# Reshaping a minibinder against a Fur family transcriptional regulator

The surface covered by this 78-residue minibinder had two parts: a helical patch, where charged and nonpolar side chains mingled, and a set of largely nonpolar strands with a connecting loop. Both belonged to a Fur family transcriptional regulator from Sulfobacillus.

Target sequence: MMAAHEELLQTALRERGLRVTPDRLHVFRLLEASPLPLSIPALVEEIHDTGMNQTTVYRILELFTAMGVVHPVLIGHGSVGYELIPPFRHHHHHLVCIGCNEVIDLYNCQLEHRLDEIVKPYQYKILYHDIEIHGLCPKCQAKEAEDPGPSAH

Starting binder: GERLNIRQEPRVARMAFRLLRGRGFSDAEVRRILDARTVDEAKARIREAVDAQGMDEQTYMEAVGNVQIMNRYAAAAQ

In silico complex, binder last:
Amino acid sequence: MMAAHEELLQTALRERGLRVTPDRLHVFRLLEASPLPLSIPALVEEIHDTGMNQTTVYRILELFTAMGVVHPVLIGHGSVGYELIPPFRHHHHHLVCIGCNEVIDLYNCQLEHRLDEIVKPYQYKILYHDIEIHGLCPKCQAKEAEDPGPSAH
Amino acid sequence: GERLNIRQEPRVARMAFRLLRGRGFSDAEVRRILDARTVDEAKARIREAVDAQGMDEQTYMEAVGNVQIMNRYAAAAQ
Repeated sequence: MMAAHEELLQTALRERGLRVTPDRLHVFRLLEASPLPLSIPALVEEIHDTGMNQTTVYRILELFTAMGVVHPVLIGHGSVGYELIPPFRHHHHHLVCIGCNEVIDLYNCQLEHRLDEIVKPYQYKILYHDIEIHGLCPKCQAKEAEDPGPSAH
Repeated sequence: GERLNIRQEPRVARMAFRLLRGRGFSDAEVRRILDARTVDEAKARIREAVDAQGMDEQTYMEAVGNVQIMNRYAAAAQ
């Protein structure tokens, strides 16, 4: 696991004149490790043994929201979860099967390098990107070959 | 600050109203929160309502999150 996003957080905190504290790093690492948004109760449960109290979690989430490190999302029944947003999260690239809607997360550092090369002539600074690739998974490819359907076009 | 656009989008406004009522805010409190011109003003009104009713800090955080999410949806609908 590379610590590049954590270094970005530390830089952002220092640029605002804020201390890089163990509690702030811990909350960040919990969010970074989770593939799904985390609710405040879930975060509080994860910090139980760290000595961090619940109020500290609230203040860190408010700070991270104000800094653009996280944003709130709905996670069901009106409840709020938090997730890292670019550039503080891994870039997530998705394969989506249009036949069965299966989603696979891609991790490909060579793609990151290639995207840098593609945008270089335009002199853009990449802040973040999300790429979603729609296609057919092997199971749906096999099903289509057996039964192309009435309008296979 | 960031402008509050929730009232400009009727479906988003109805959803925001339901979310905040579900948190235990009164009709009057919800209308006051959503009448704010900016997100920061809405947050201040949420703080006032939470304090007035003796609600906990998690309720404050979730209500603010509801407003921030709905405002994002309202901005995307424009």

Helix 4 of the binder supplied most of the interface. Its early turns met the target's helices around I40, P41, Y58, R59 and E62, while its later turns crossed the target's strands at H71 to L74 and V80. Binder helix 1 reached the target's loop at G78.

Every structure and outcome here reflects a computational prediction, not a laboratory measurement. Each design was built on, and compared with, the best one so far, called the current lead. Residues belong to the binder unless marked as the target's.

## 1. Q8E

Q8 lay in a loop, without lasting target contact. The prediction for Q8E was a probable wash, and the starting binder remained the lead. Glutamate found no partner either, so its charge was probably too remote to matter.

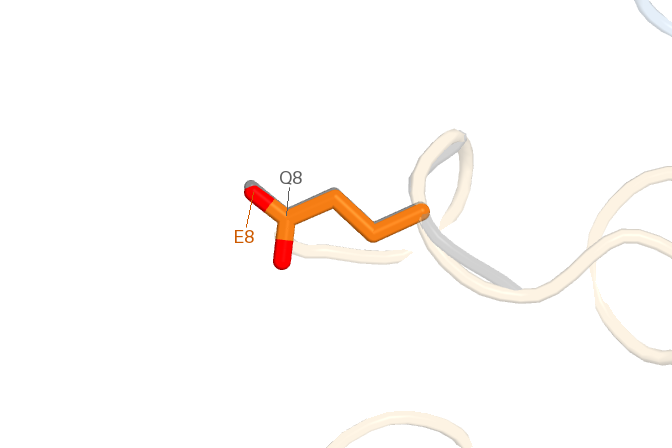
Q8E, with no target residue near enough to draw; close-ups show old side chains in gray, new ones in orange and target residues in blue. These views use one predicted model apiece and draw its polar contacts as dashes; a bond that most other predictions lack is treated as absent in the text.

## 2. M15E and Q68M

M15 in helix 1 had no stable contact with the target, while Q68 in helix 4 rested against target P72. The model indicated improved binding, and this pair became the current lead.

M68 kept target P72 and added target T65, whereas E15 stayed out of the interface. Methionine's flexible, nonpolar chain plausibly suited the proline ring and threonine methyl group, although neither substitution was tested alone.

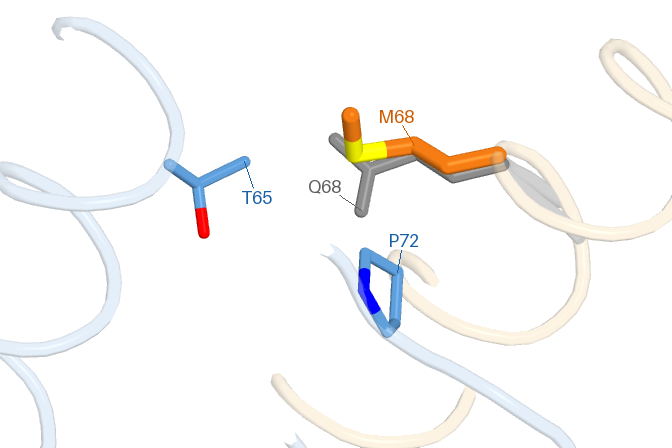
Q68M beside target T65 and P72.

## 3. Q58R and R72N

Early in helix 4, Q58 grazed target P41, Q54 and Y58. Farther along, R72 lay against target H71 and hydrogen-bonded to the backbone of target P72. I'd call this pair a heavy loser for predicted binding, and it was discarded.

R58 settled against target P41, but N72 held neither of arginine's contacts. Asparagine was probably too short to reach the strand, though R58 may have shared the blame.

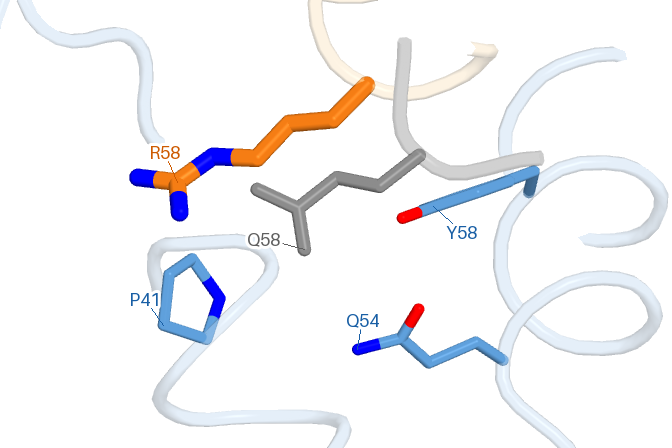
Q58R with target P41, Q54 and Y58.

## 4. Y60K and R72S

Y60 in helix 4 only brushed target E62, while R72 engaged target H71 and P72. The variant's predicted affinity was far lower than that of the current lead, which stayed in place.

K60 formed a salt bridge with target E62, but S72 lost hold of the strand. The new charge pair apparently could not make up for removing the arginine, the tyrosine or both.

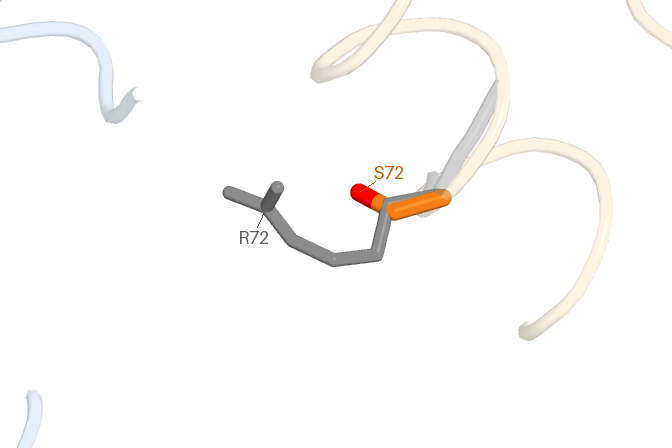
R72S, with no target residue close enough to show.

## 5. Q8N and R23K

Loop residue Q8 was off the interface, and R23 in helix 1 hydrogen-bonded to the backbone of target G78. Modelled target engagement was comparable to the current lead's, and neither substitution was kept.

N8 gained no contact, and K23 preserved the hydrogen bond. Either long, positive side chain seemed able to serve as the donor.

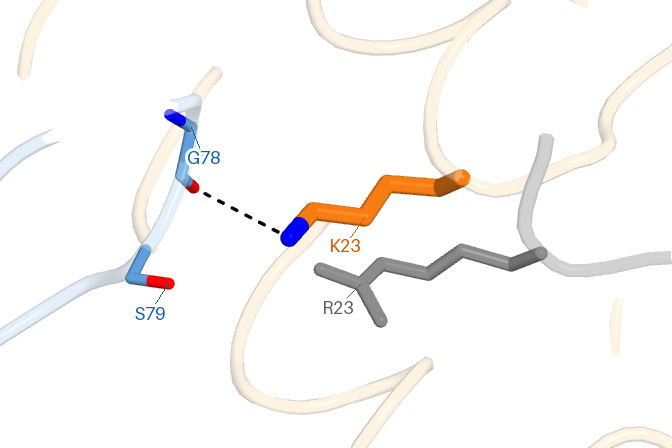
R23K near target G78 and S79.

## 6. I69M and M70S

In helix 4, I69 nestled among target P72, V73, L74 and V80, while M70 skimmed target L74. The prediction was a severe impairment, so the lead stood.

The variant could not be placed reliably on the target, leaving its contacts unknown. Branched isoleucine may have fitted this nonpolar patch better than flexible methionine, but the effect of M70S could not be separated.

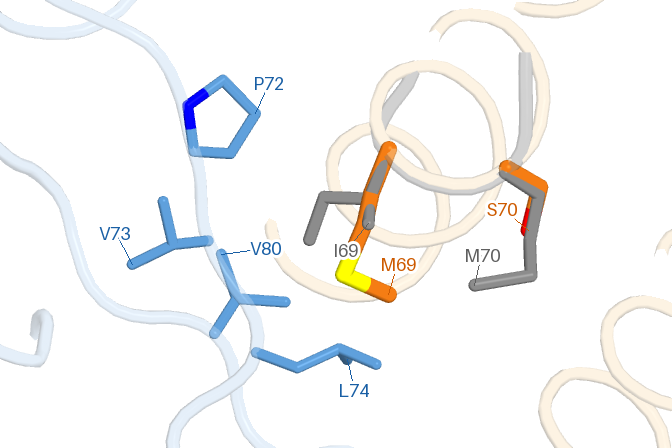
I69M and M70S, overlaid on the earlier pose with target P72, V73, L74 and V80.

## 7. M61E and I69L

M61 in helix 4 lay against target I40, Y58 and E62, and I69 filled the nonpolar patch on the strands. The model returned greatly impaired binding, and the pair was dropped.

No trustworthy pose emerged. In the old arrangement, glutamate would have brought negative charge beside target E62, and leucine would have changed the fit against the strands. Either could have been costly.

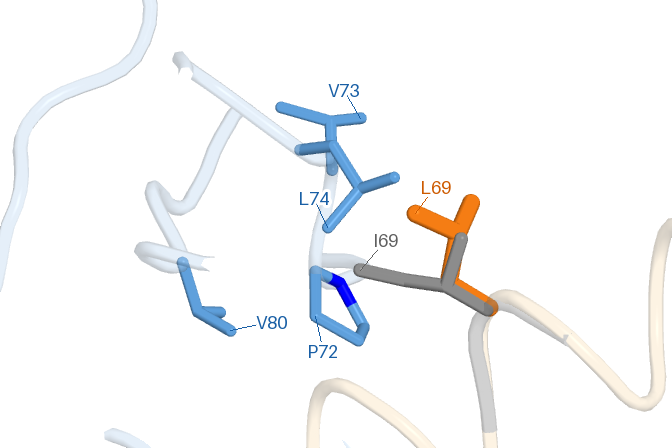
I69L, overlaid on the earlier pose with target P72, V73, L74 and V80.

## 8. G65A and N66L

Midway along helix 4, G65 scarcely reached target P72 and V80, while N66 hydrogen-bonded to the backbone of target G78. I'd call this pair a winner for predicted binding, and it became the current lead.

A65 fitted its methyl group against target P72 and V80, and L66 traded the hydrogen bond for contact with target V80. Fuller nonpolar packing was a likely reason, and both new residues also favor helices more than their predecessors. Their separate contributions remained unknown.

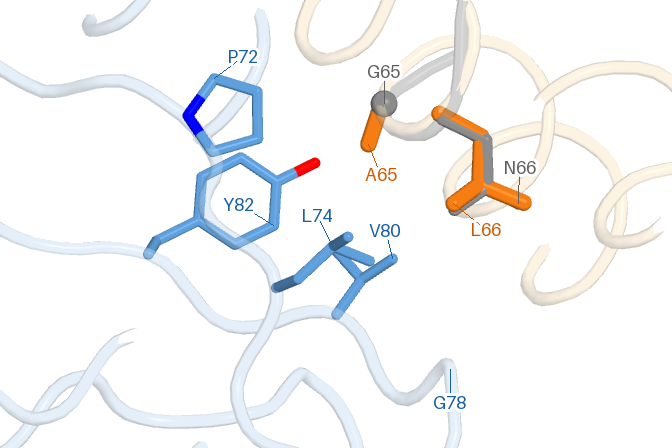
G65A and N66L among target P72, L74, G78, V80 and Y82.

## 9. A75V

A75, near the end of helix 4, made no persistent target contact. Computed affinity with A75V was similar to the current lead's, so alanine stayed. Valine also failed to engage the target, presumably leaving its extra bulk nothing to cover.

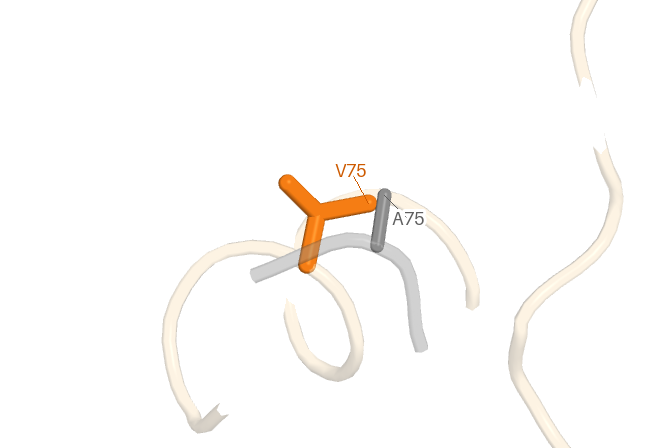
A75V, with no target residue within drawing range.

## 10. R72V and Y73I

R72 contacted target H71 and the backbone of target P72, while its helix neighbor Y73 lightly touched target L74 and N101. Predicted engagement fell relative to the current lead, and the pair was set aside.

I73 made firmer contact with target N101, but V72 lost both interactions. Valine's side chain cannot donate a hydrogen bond, which may explain the decline. Asparagine, serine and valine at this position had all accompanied setbacks, though always alongside a second substitution.

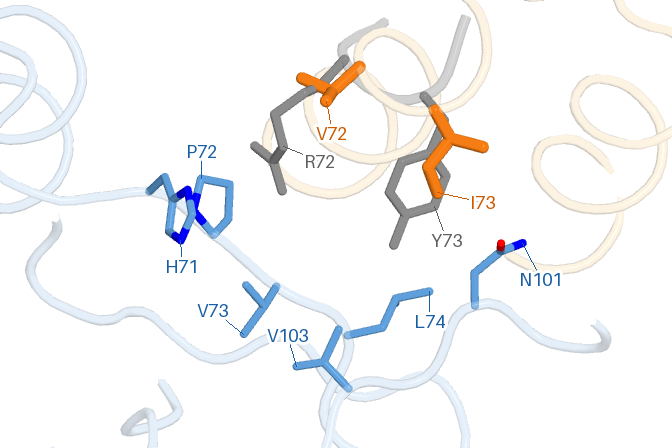
R72V and Y73I with target H71 to L74, N101 and V103.

## 11. E57N and A65K

E57 in helix 4 leaned on target Y58 and formed a salt bridge with target R59, while A65 sat against target P72 and V80. The forecast was a major impairment, and the lead was unchanged.

The model found no dependable placement for this variant. Lysine was plausibly too large and too charged for alanine's niche, and neutral asparagine could not have kept the salt bridge.

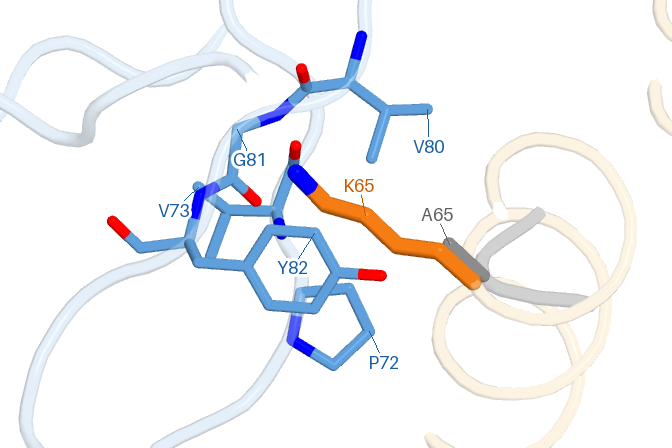
A65K, overlaid on the earlier pose with target P72, V73, V80, G81 and Y82.

## 12. Q58F

In the current lead, Q58 rested on target P41. The model reported improved binding for Q58F, which was carried forward.

F58 covered both target I40 and P41. Elsewhere, binder E62 gained contact with target V80, and E57 came near the like-charged target E62. As the only substitution, Q58F earned the credit, probably because its broad ring buried more nonpolar surface than glutamine could.

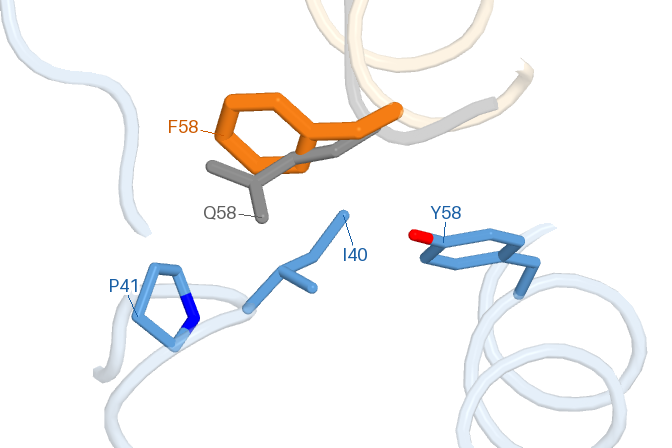
Q58F beside target I40, P41 and Y58.

## 13. E62L

The binder's E62, in helix 4, lay against target V80. I'd call E62L a loser by a wide margin for predicted binding, so glutamate was retained.

L62 still touched target V80, and the contacts did not explain the drop. A nonpolar neighbor was no guarantee that a nonpolar replacement would help.

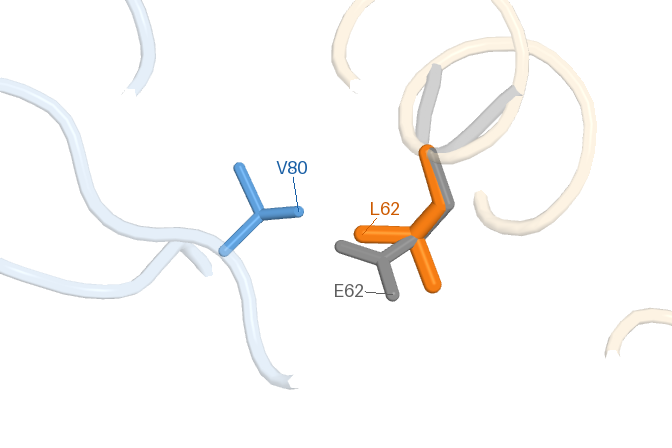
Binder substitution E62L next to target V80.

## 14. E57L and M61I

E57 touched target Y58 and paired with target R59, while M61 spanned target I40, Y58 and E62. Expected affinity was far below the current lead's, and both substitutions were rejected.

L57 and I61 each contacted only target Y58, and binder E62 lost target V80. Removing the repulsion between E57 and target E62 apparently did not offset the loss of the salt bridge and methionine's reach.

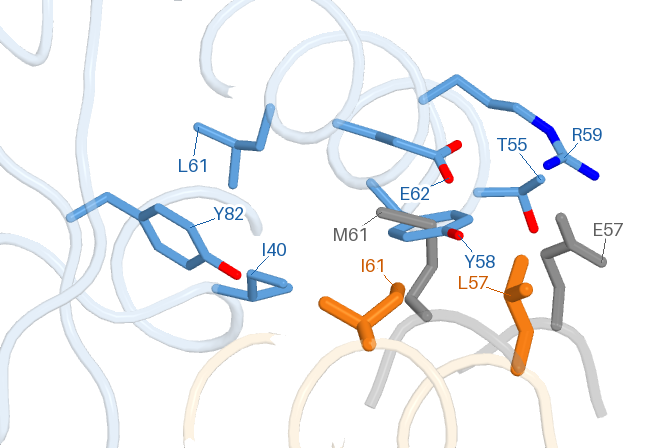
E57L and M61I among target residues including I40, Y58, R59 and E62.

## 15. F58I and E62M

F58 covered target I40 and P41, and binder E62 touched target V80. Computed engagement was sharply reduced, leaving the current lead in place.

I58 met target Y58 instead, and M62 kept target V80. M70 gained target L74, but M61 lost target I40. Uncovering target I40 and P41 probably hurt, although design 13 suggested that replacing the glutamate could be costly by itself.

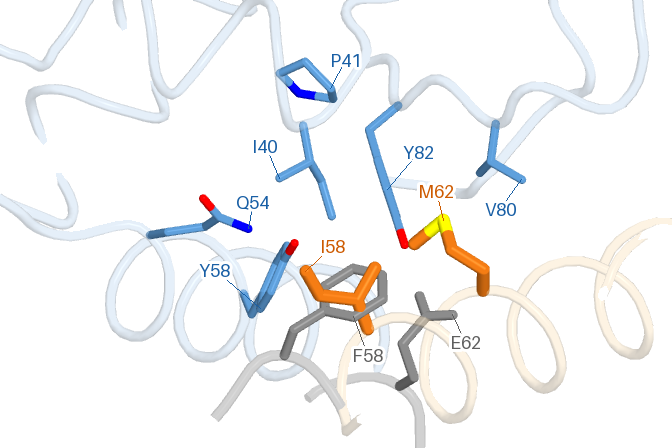
F58I and E62M with target I40, P41, Q54, Y58, V80 and Y82.

## 16. F58S

The ring of F58 lay across target I40 and P41. The prediction for F58S was a probable impairment, and phenylalanine stayed.

S58 merely grazed target Y58, and binder E62 again lost target V80. This single change supported the inference that the site favored a large nonpolar side chain.

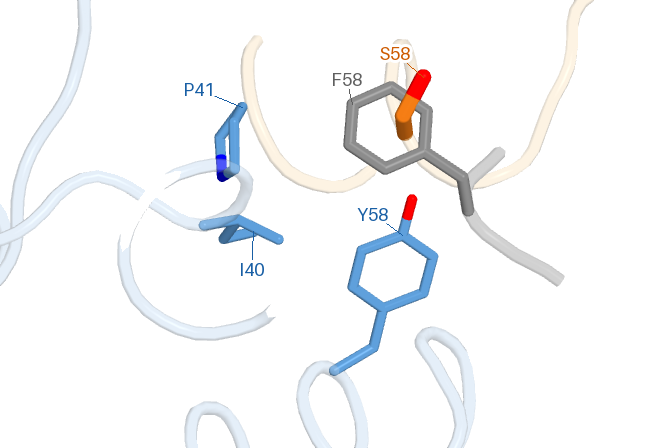
F58S near target I40, P41 and Y58.

## The final lead and what the target wants

Design 12 was the best overall, carrying M15E, Q58F, G65A, N66L and Q68M. It was predicted to bind far better than the starting binder, with a confidently modelled interface.

Final binder: GERLNIRQEPRVAREAFRLLRGRGFSDAEVRRILDARTVDEAKARIREAVDAQGMDEFTYMEAVALVMIMNRYAAAAQ

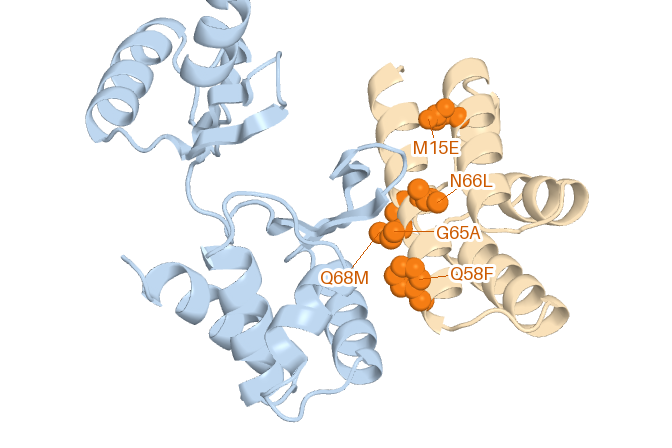
The final complex, with the target in pale blue, the binder in pale orange and side chains that differ from the start as orange spheres.

Against the target's helices, the predictions favored an acidic residue at binder position 57 for target R59, an aromatic ring at 58 over target I40 and P41, and methionine at 61 reaching target I40, Y58 and E62. Methionine at 68 added contact with target T65.

Against the strands, they favored closely fitted nonpolar side chains: small alanine at 65, leucine at 66 and isoleucine at 69, gathered around target P72 and V80. L19 in helix 1 also covered target L74. Long hydrogen-bond donors suited the target's backbone, with arginine at 72 for target P72 and arginine or lysine at 23 for target G78. Glutamate was preferred at binder position 62, for reasons the contacts left unclear.

The clearest things to avoid were serine at 58 and leucine at 62, each tested alone. Paired substitutions also cautioned against shortening R72, neutralizing E57, replacing M61 or I69, and putting a large charged residue at 65. The changes tried away from the interface at positions 8 and 75 offered no predicted benefit.